Client: What is the target?

Consultant: A bacterial sulfur relay protein of the TusE/DsrC/DsvC family. The site spans short helices, their adjoining loops and a stretch near the C-terminus.

Client: The target sequence is: MPIATIAGVEIEVDEEGFILEPDKWTPEIGEELAKEVGSSPMDEERWKVVHALRSYYQEYGMVPPLRQITKVTGVDMKRLYELFPYGPGKGPAKIGGLTKPAGCV

The starting minibinder is: QRLLSRAETRRLRRGLQHLRELLNDPNAGDDYPDEAEGGDSEAEKAARRERNKREYRRETREAARQLTAMLRYNAAAQ

The two are predicted to dock like this:
Amino acid sequence: MPIATIAGVEIEVDEEGFILEPDKWTPEIGEELAKEVGSSPMDEERWKVVHALRSYYQEYGMVPPLRQITKVTGVDMKRLYELFPYGPGKGPAKIGGLTKPAGCV
Amino acid sequence: QRLLSRAETRRLRRGLQHLRELLNDPNAGDDYPDEAEGGDSEAEKAARRERNKREYRRETREAARQLTAMLRYNAAAQ
């Protein structure tokens, strides 16, 4: 698997740049990933979405299905696309160091 | 394919149960905001709600299938 240097940390990533070593994730890594996917600079609204997904992941071991993200975060789909042009699920999952969502959007 | 730890396995089992509960909820996906312009009929609004419900259920079933496959693979490799 490829090794990337993100925020000064060497970390394994998959073919799409999702991190494979979740214990190494930091908010600084999240900010650098956000630059790659068009969500930089991260603000409070973007971070609230990312942290909601991280909490869900800690509970259930997965990122929420796409339409469940709106219920979990309180952010509607149109706003999610504005905040995360890379994808309303893929964006916050990648920035948060989580796995790709089912359905890959 | 990576093997899951015991903690990861427990979380995925909770996730799978959660997804099954969502599939059993007839109102899941009903909170879609009213996006209608003044030209949309009640039939068009109803059709949009049904499409949203179908997509929500499809996504949820696909996630459940993926988690099931991960858990079965991990159990067989044990």
């Amino acid at each position: 698997m490829p090794i990337a240097t993100i925020a000064g940390v060497e970390i394994e990533v998959d073919e799409e740049g999702f991190i494979l070593e979740p214990d190494k994730w930091t908010p600084e890594i999240g900010e650098e990933l956000a630059k790659e996917v068009g969500s930089s600079p991260m603000d409070e609204e973007r971070w609230k979405v990312v942290h909601a997904l991280r909490s869900y992941y800690q509970e259930y071991g997965m990122v929420p299905p796409l339409r469940q993200i709106t219920k979990v975060t309180g952010v509607d789909m149109k706003r999610l696309y504005e905040l995360f042009p890379y994808g309303p699920g893929k964006g916050p999952a990648k920035i948060g160091g989580l796995t790709k969502p089912a359905g890959c959007v | 394919q990576r093997l899951l730890s015991r903690a990861e396995t427990r979380r995925l089992r909770r996730g799978l149960q959660h997804l099954r509960e969502l599939l059993n909820d007839p109102n899941a996906g009903d909170d879609y905001p009213d996006e209608a312009e003044g030209g949309d009929s009640e039939a068009e609004k109803a059709a949009r709600r049904e499409r949203n419900k179908r997509e929500y259920r499809r996504e949820t079933r696909e996630a459940a299938r993926q988690l099931t496959a991960m858990l079965r693979y991990n159990a067989a490799a044990q």

Consultant: All structures and outcomes here come from computation, so real binding may differ. Each variant is compared with the parent sequence, the best design so far.

Client: Is the L19W variant predicted to be a poorer binder than the parent sequence?

Consultant: Yes, a poorer one. Leu19, in the binder's first helix, packs against target Met62 and Pro65. The variant has no reliable pose, but tryptophan may be too bulky there.

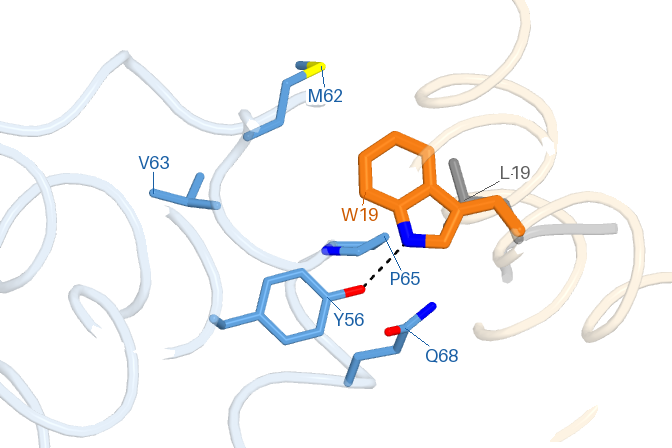
L19W near target Met62 and Pro65, with the old side chain gray, the new one orange and target residues blue. These views use one predicted model apiece and draw its polar contacts as dashes; only those that persist from model to model count as bonds in the text.

Client: How would Y56V with T60I change engagement with the target?

Consultant: Predicted engagement is essentially unchanged. In the binder's second helix, Tyr56 packs on target Arg67 and Gln68 and hydrogen-bonds to the latter; valine keeps only Arg67. Binder position 60 grazes target Pro65 either way. The Gln68 bond seems dispensable, unless isoleucine compensates.

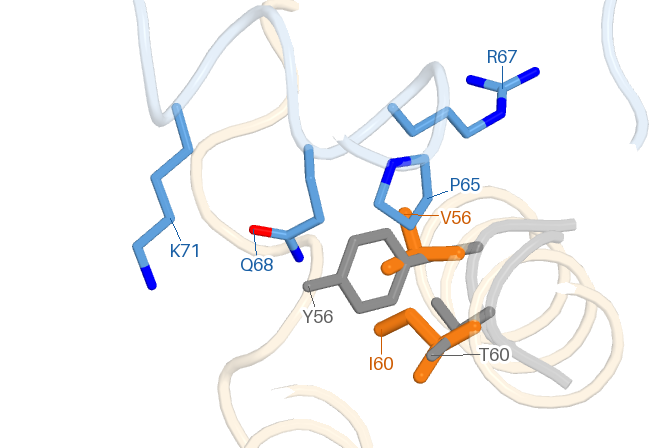
Y56V and T60I with target Pro65, Arg67, Gln68 and Lys71.

Client: Is E21D with L22M predicted to strengthen or weaken binding?

Consultant: Neither; it stays about the same. In the first helix, binder Glu21 has no steady contact and Leu22 only brushes target Gln68. The new pose is uncertain, but conservative changes at the margin plausibly matter little.

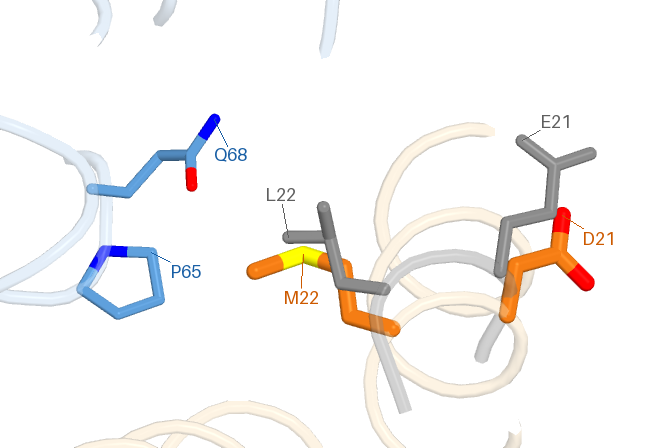
E21D and L22M with target Pro65 and Gln68.

Client: Tell me whether R11K with R14E affects binding.

Consultant: It seems to: predicted binding weakens. In the first helix, binder Arg11 skims target Tyr57 through Gly61, and Arg14 hydrogen-bonds to target Glu59's backbone. Glutamate cannot donate that bond and brings like charges together. That could explain it, though the pose is unresolved and lysine may contribute.

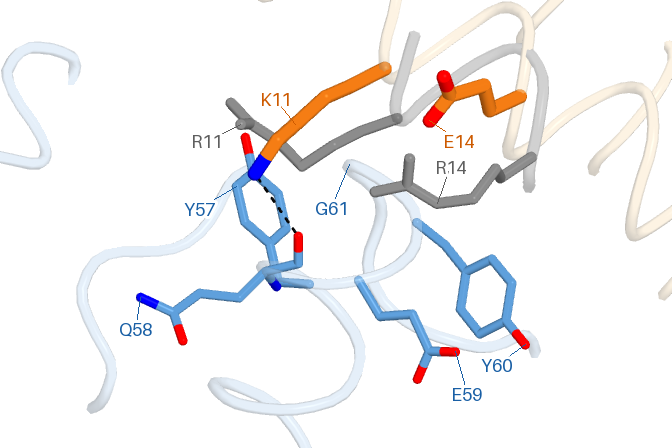
R11K and R14E beside target Tyr57 through Gly61.

Client: Would H18I with N52A make a poorer binder?

Consultant: Yes, poorer in the prediction. Binder His18, in the first helix, packs on target Tyr56 and Tyr60 and hydrogen-bonds to that Tyr56, while binder Asn52 hardly reaches target Arg67. No dependable pose emerges; I suspect the lost histidine ring.

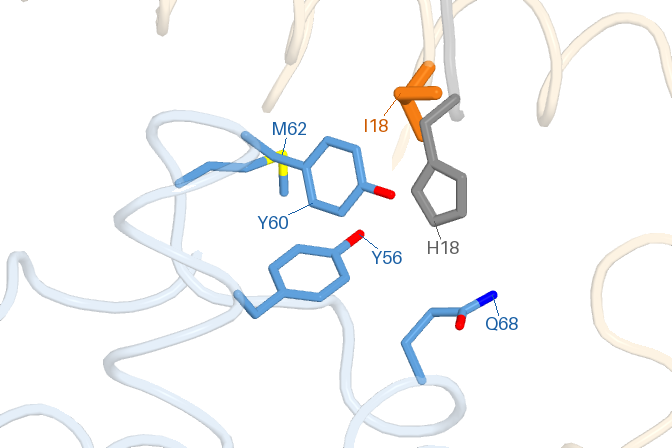
H18I with target Tyr56, Tyr60, Met62 and Gln68.

Client: How would H18S with T60S change engagement?

Consultant: It is expected to weaken it. Serine is polar but probably too small to cover the target tyrosines as histidine does. The placement is uncertain, and trimming binder Thr60 near target Pro65 may also count.

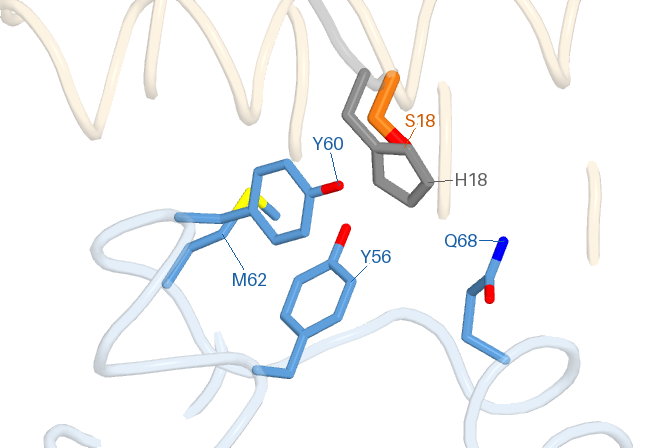
H18S with target Tyr56, Tyr60, Met62 and Gln68.

Client: Does L12S with G15E strengthen or weaken predicted binding?

Consultant: It weakens it. In the first helix, binder Leu12 rests on target Gly61, and binder Gly15 lies just against target Tyr60 and Met62. Serine could lose packing, or glutamate could crowd the gap; the model settles on no clear arrangement.

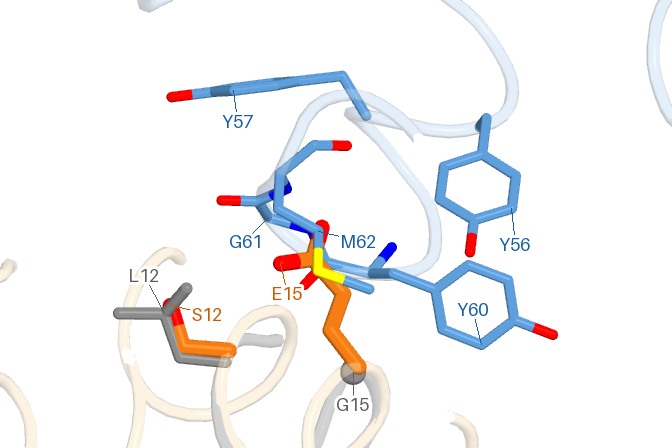
L12S and G15E laid onto the parent's pose, with target Tyr60, Gly61 and Met62.

Client: Tell me whether A63S affects binding.

Consultant: It doesn't appear to in the prediction. Binder Ala63, in the second helix, lightly touches target Pro65 and Ala102. Serine's contacts are undetermined, but it is probably small enough to fit.

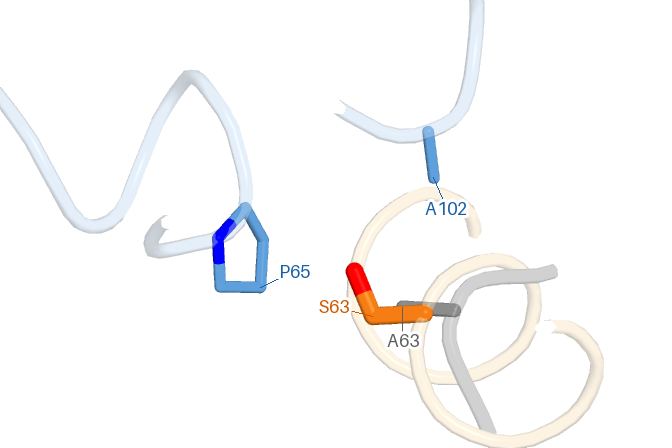
A63S with target Pro65 and Ala102.

Client: Is R2H a poorer binder than the parent sequence?

Consultant: No, it is predicted to be equivalent. Binder Arg2, in the N-terminal loop, makes no lasting target contact. The variant's pose is unclear, but there seems little to lose.

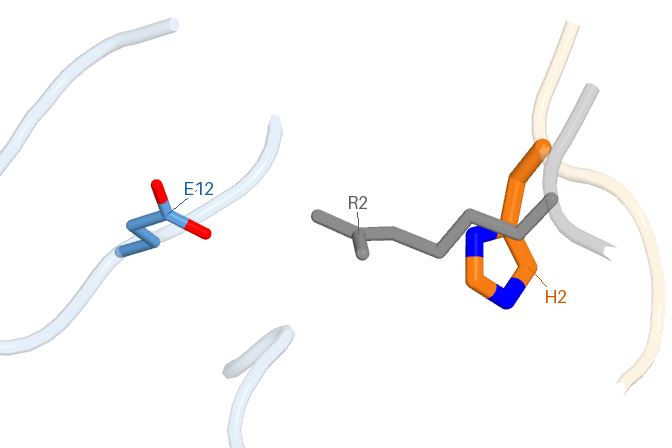
R2H with target Glu12.

Client: What would H18Y with Q66I do to engagement?

Consultant: Modelled engagement weakens, with no trustworthy pose. A larger ring may not fit where binder His18 meets the target tyrosines. However, binder Gln66, in the second helix, packs on target Ala102, so its replacement could also be responsible.

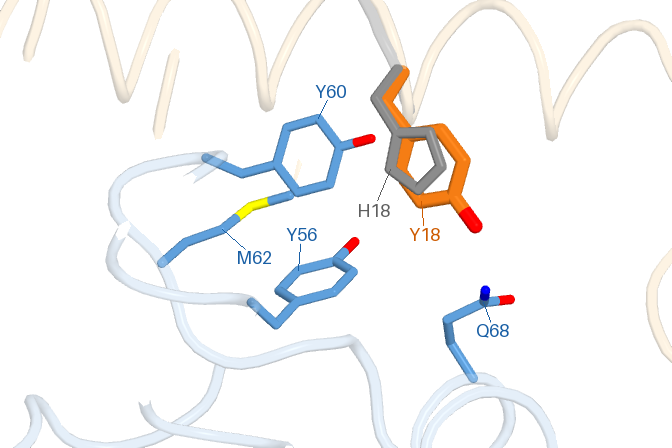
H18Y laid onto the parent's pose, with target Tyr56, Tyr60 and Met62.

Client: Is A63D predicted to strengthen or weaken binding?

Consultant: To weaken it. The new contacts are unknown, but since serine is tolerated, aspartate's charge or extra size probably sits badly beside the target's nonpolar Pro65 and Ala102.

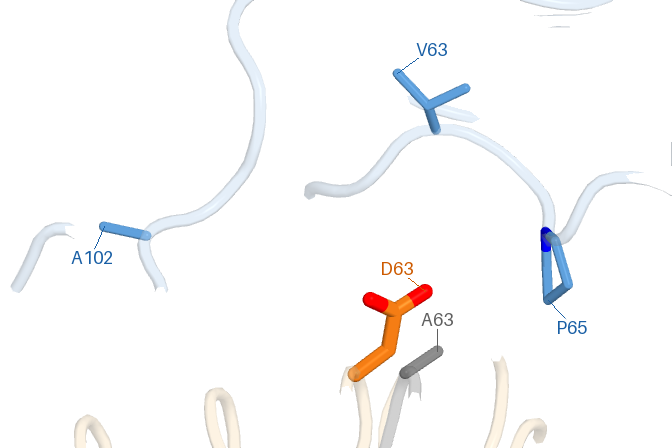
A63D with target Val63, Pro65 and Ala102.

Client: Tell me whether R2Q affects binding.

Consultant: Apparently not; computed binding is about level. The pose is again uncertain, but like histidine, glutamine replaces an arginine with no steady partner, suggesting its charge is unnecessary.

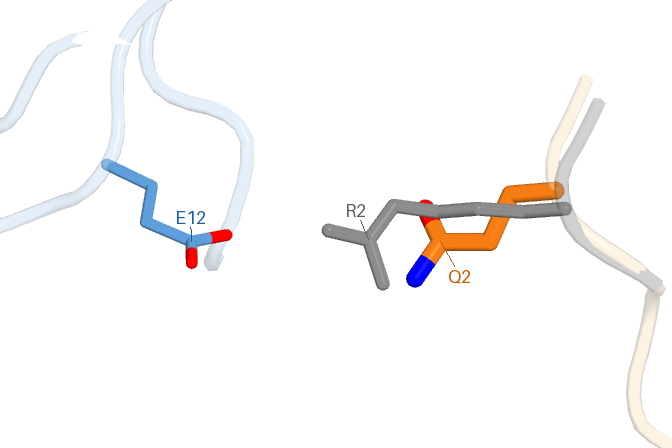
R2Q with target Glu12.

Client: Is G15V with Y56Q a poorer binder?

Consultant: Yes, it is predicted to be poorer, and cannot be placed reliably. Glutamine removes the binder's ring from target Arg67 and Gln68, but an earlier variant tolerates losing that ring. I therefore suspect Val15 crowds target Tyr60 and Met62, though neither mutation is isolated.

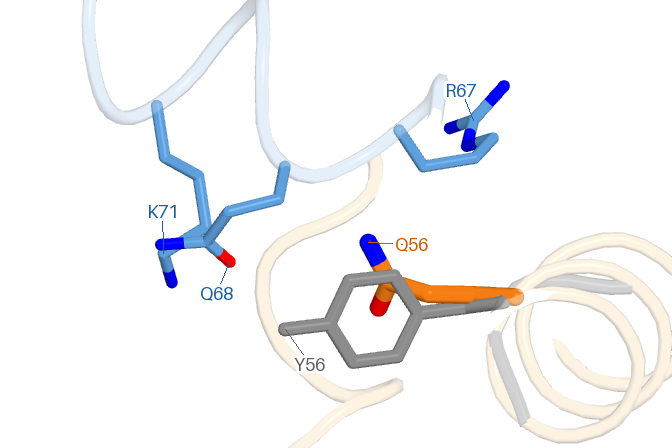
Y56Q laid onto the parent's pose, with target Arg67, Gln68 and Lys71.

Client: How would R11T with L12Q change engagement?

Consultant: It greatly strengthens predicted engagement, and this becomes the parent sequence. Binder Thr11 packs on target Tyr60, which arginine only skimmed. Gln12 keeps leucine's packing on target Gly61 and adds a hydrogen bond to its backbone. Binder Arg14 also settles against target Tyr60, while binder Tyr56 loses its packing on target Gln68. A compact threonine and an amide donor seem to suit this helix end, though their shares cannot be separated.

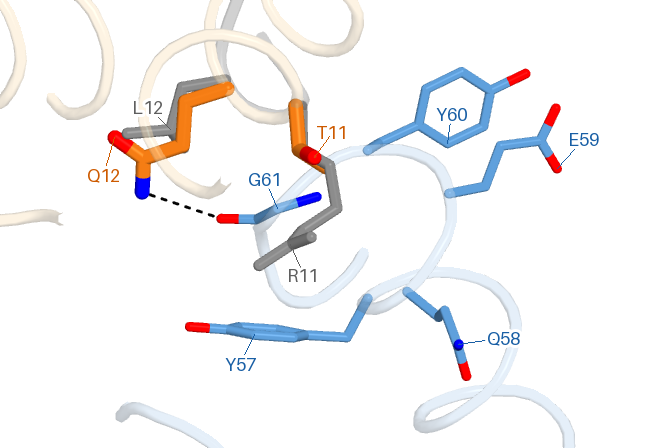
R11T and L12Q beside target Tyr57 through Gly61.

Client: Is Y32V predicted to strengthen or weaken binding?

Consultant: To strengthen it, so it joins the parent sequence. Tyr32, in the loop between the binder's helices, packs on target Arg67 and Lys71; valine keeps only Arg67. Binder Pro33 now meets target Lys71, and binder Tyr56 regains target Gln68. Meanwhile binder His18 loses its hydrogen bond to target Tyr56, and binder Leu19 leaves target Pro65. The smaller side chain may let the loop sit better.

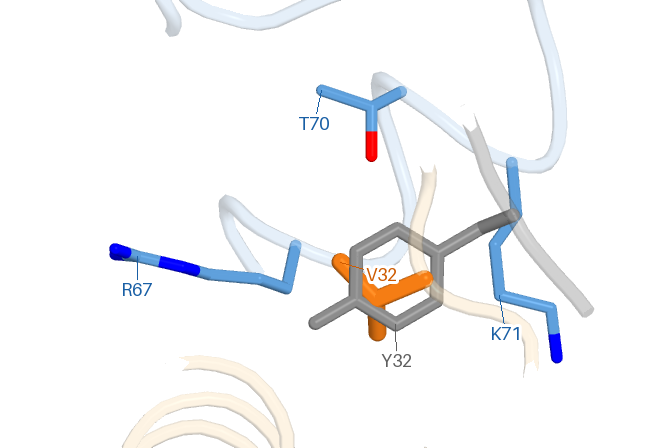
Y32V with target Arg67, Thr70 and Lys71.

Client: Tell me whether E35P with Q66N affects binding.

Consultant: It seems to: predicted binding improves, and both mutations are kept. In the binder's loop, Glu35 packs on target Met77, whereas Pro35 packs on target Asp76. Binder Asn66 keeps glutamine's contact with target Ala102. Proline may stiffen the loop and removes a negative charge near the aspartate, but either mutation could account for the gain.

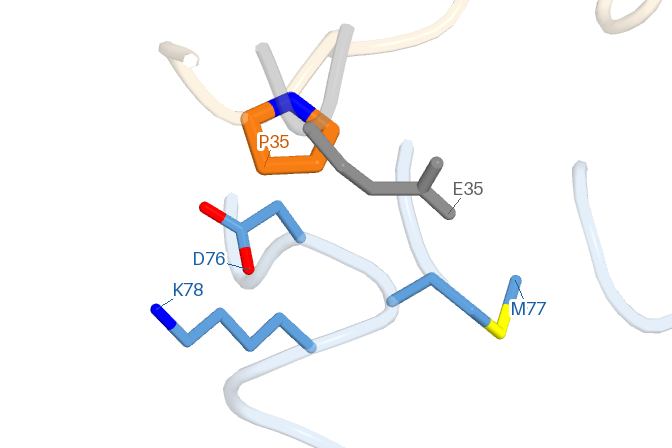
E35P with target Asp76, Met77 and Lys78.

Client: Which design is best overall?

Consultant: The one carrying R11T, L12Q, Y32V, E35P and Q66N. It is predicted to bind far better than the start, with a confidently modelled interface.

Its sequence is: QRLLSRAETRTQRRGLQHLRELLNDPNAGDDVPDPAEGGDSEAEKAARRERNKREYRRETREAARNLTAMLRYNAAAQ

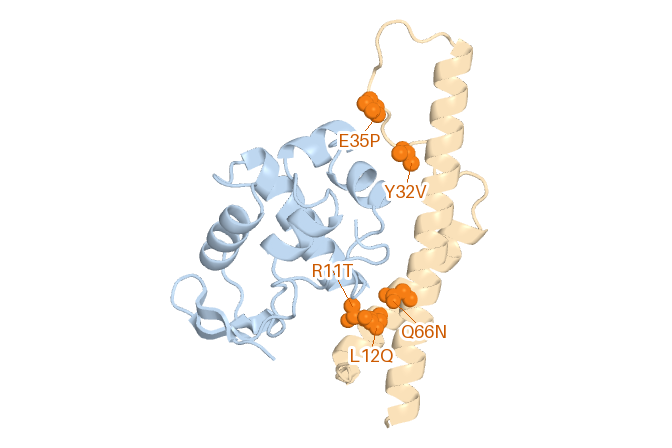
The final complex, target pale blue and binder pale orange, with side chains that differ from the start as orange spheres.

Client: What does this target want from a binder?

Consultant: Along the binder's first helix, the predictions favor compact Thr11, Arg14 and His18 packed around target Tyr60, with Gln12 and Arg14 donating hydrogen bonds to the target backbone at Gly61 and Glu59. His18 keeps its packing in the best design without its hydrogen bond. Binder Leu19 and Leu67 give target Met62 nonpolar cover.

In the binder's loop, they favor acidic Asp31 paired with target Lys71, then compact Val32, Pro33 and Pro35 across target Arg67, Thr70, Lys71 and Asp76. In the second helix, binder Glu59 forms a salt bridge and a backbone hydrogen bond with target Arg67, flanked by binder Glu55 and Tyr56, while Asn66 rests on target Ala102.

They disfavor tryptophan at binder position 19 and aspartate at 63. Less certainly, since the evidence comes from paired mutations, avoid an acid at 14, enlarging Gly15 or replacing His18.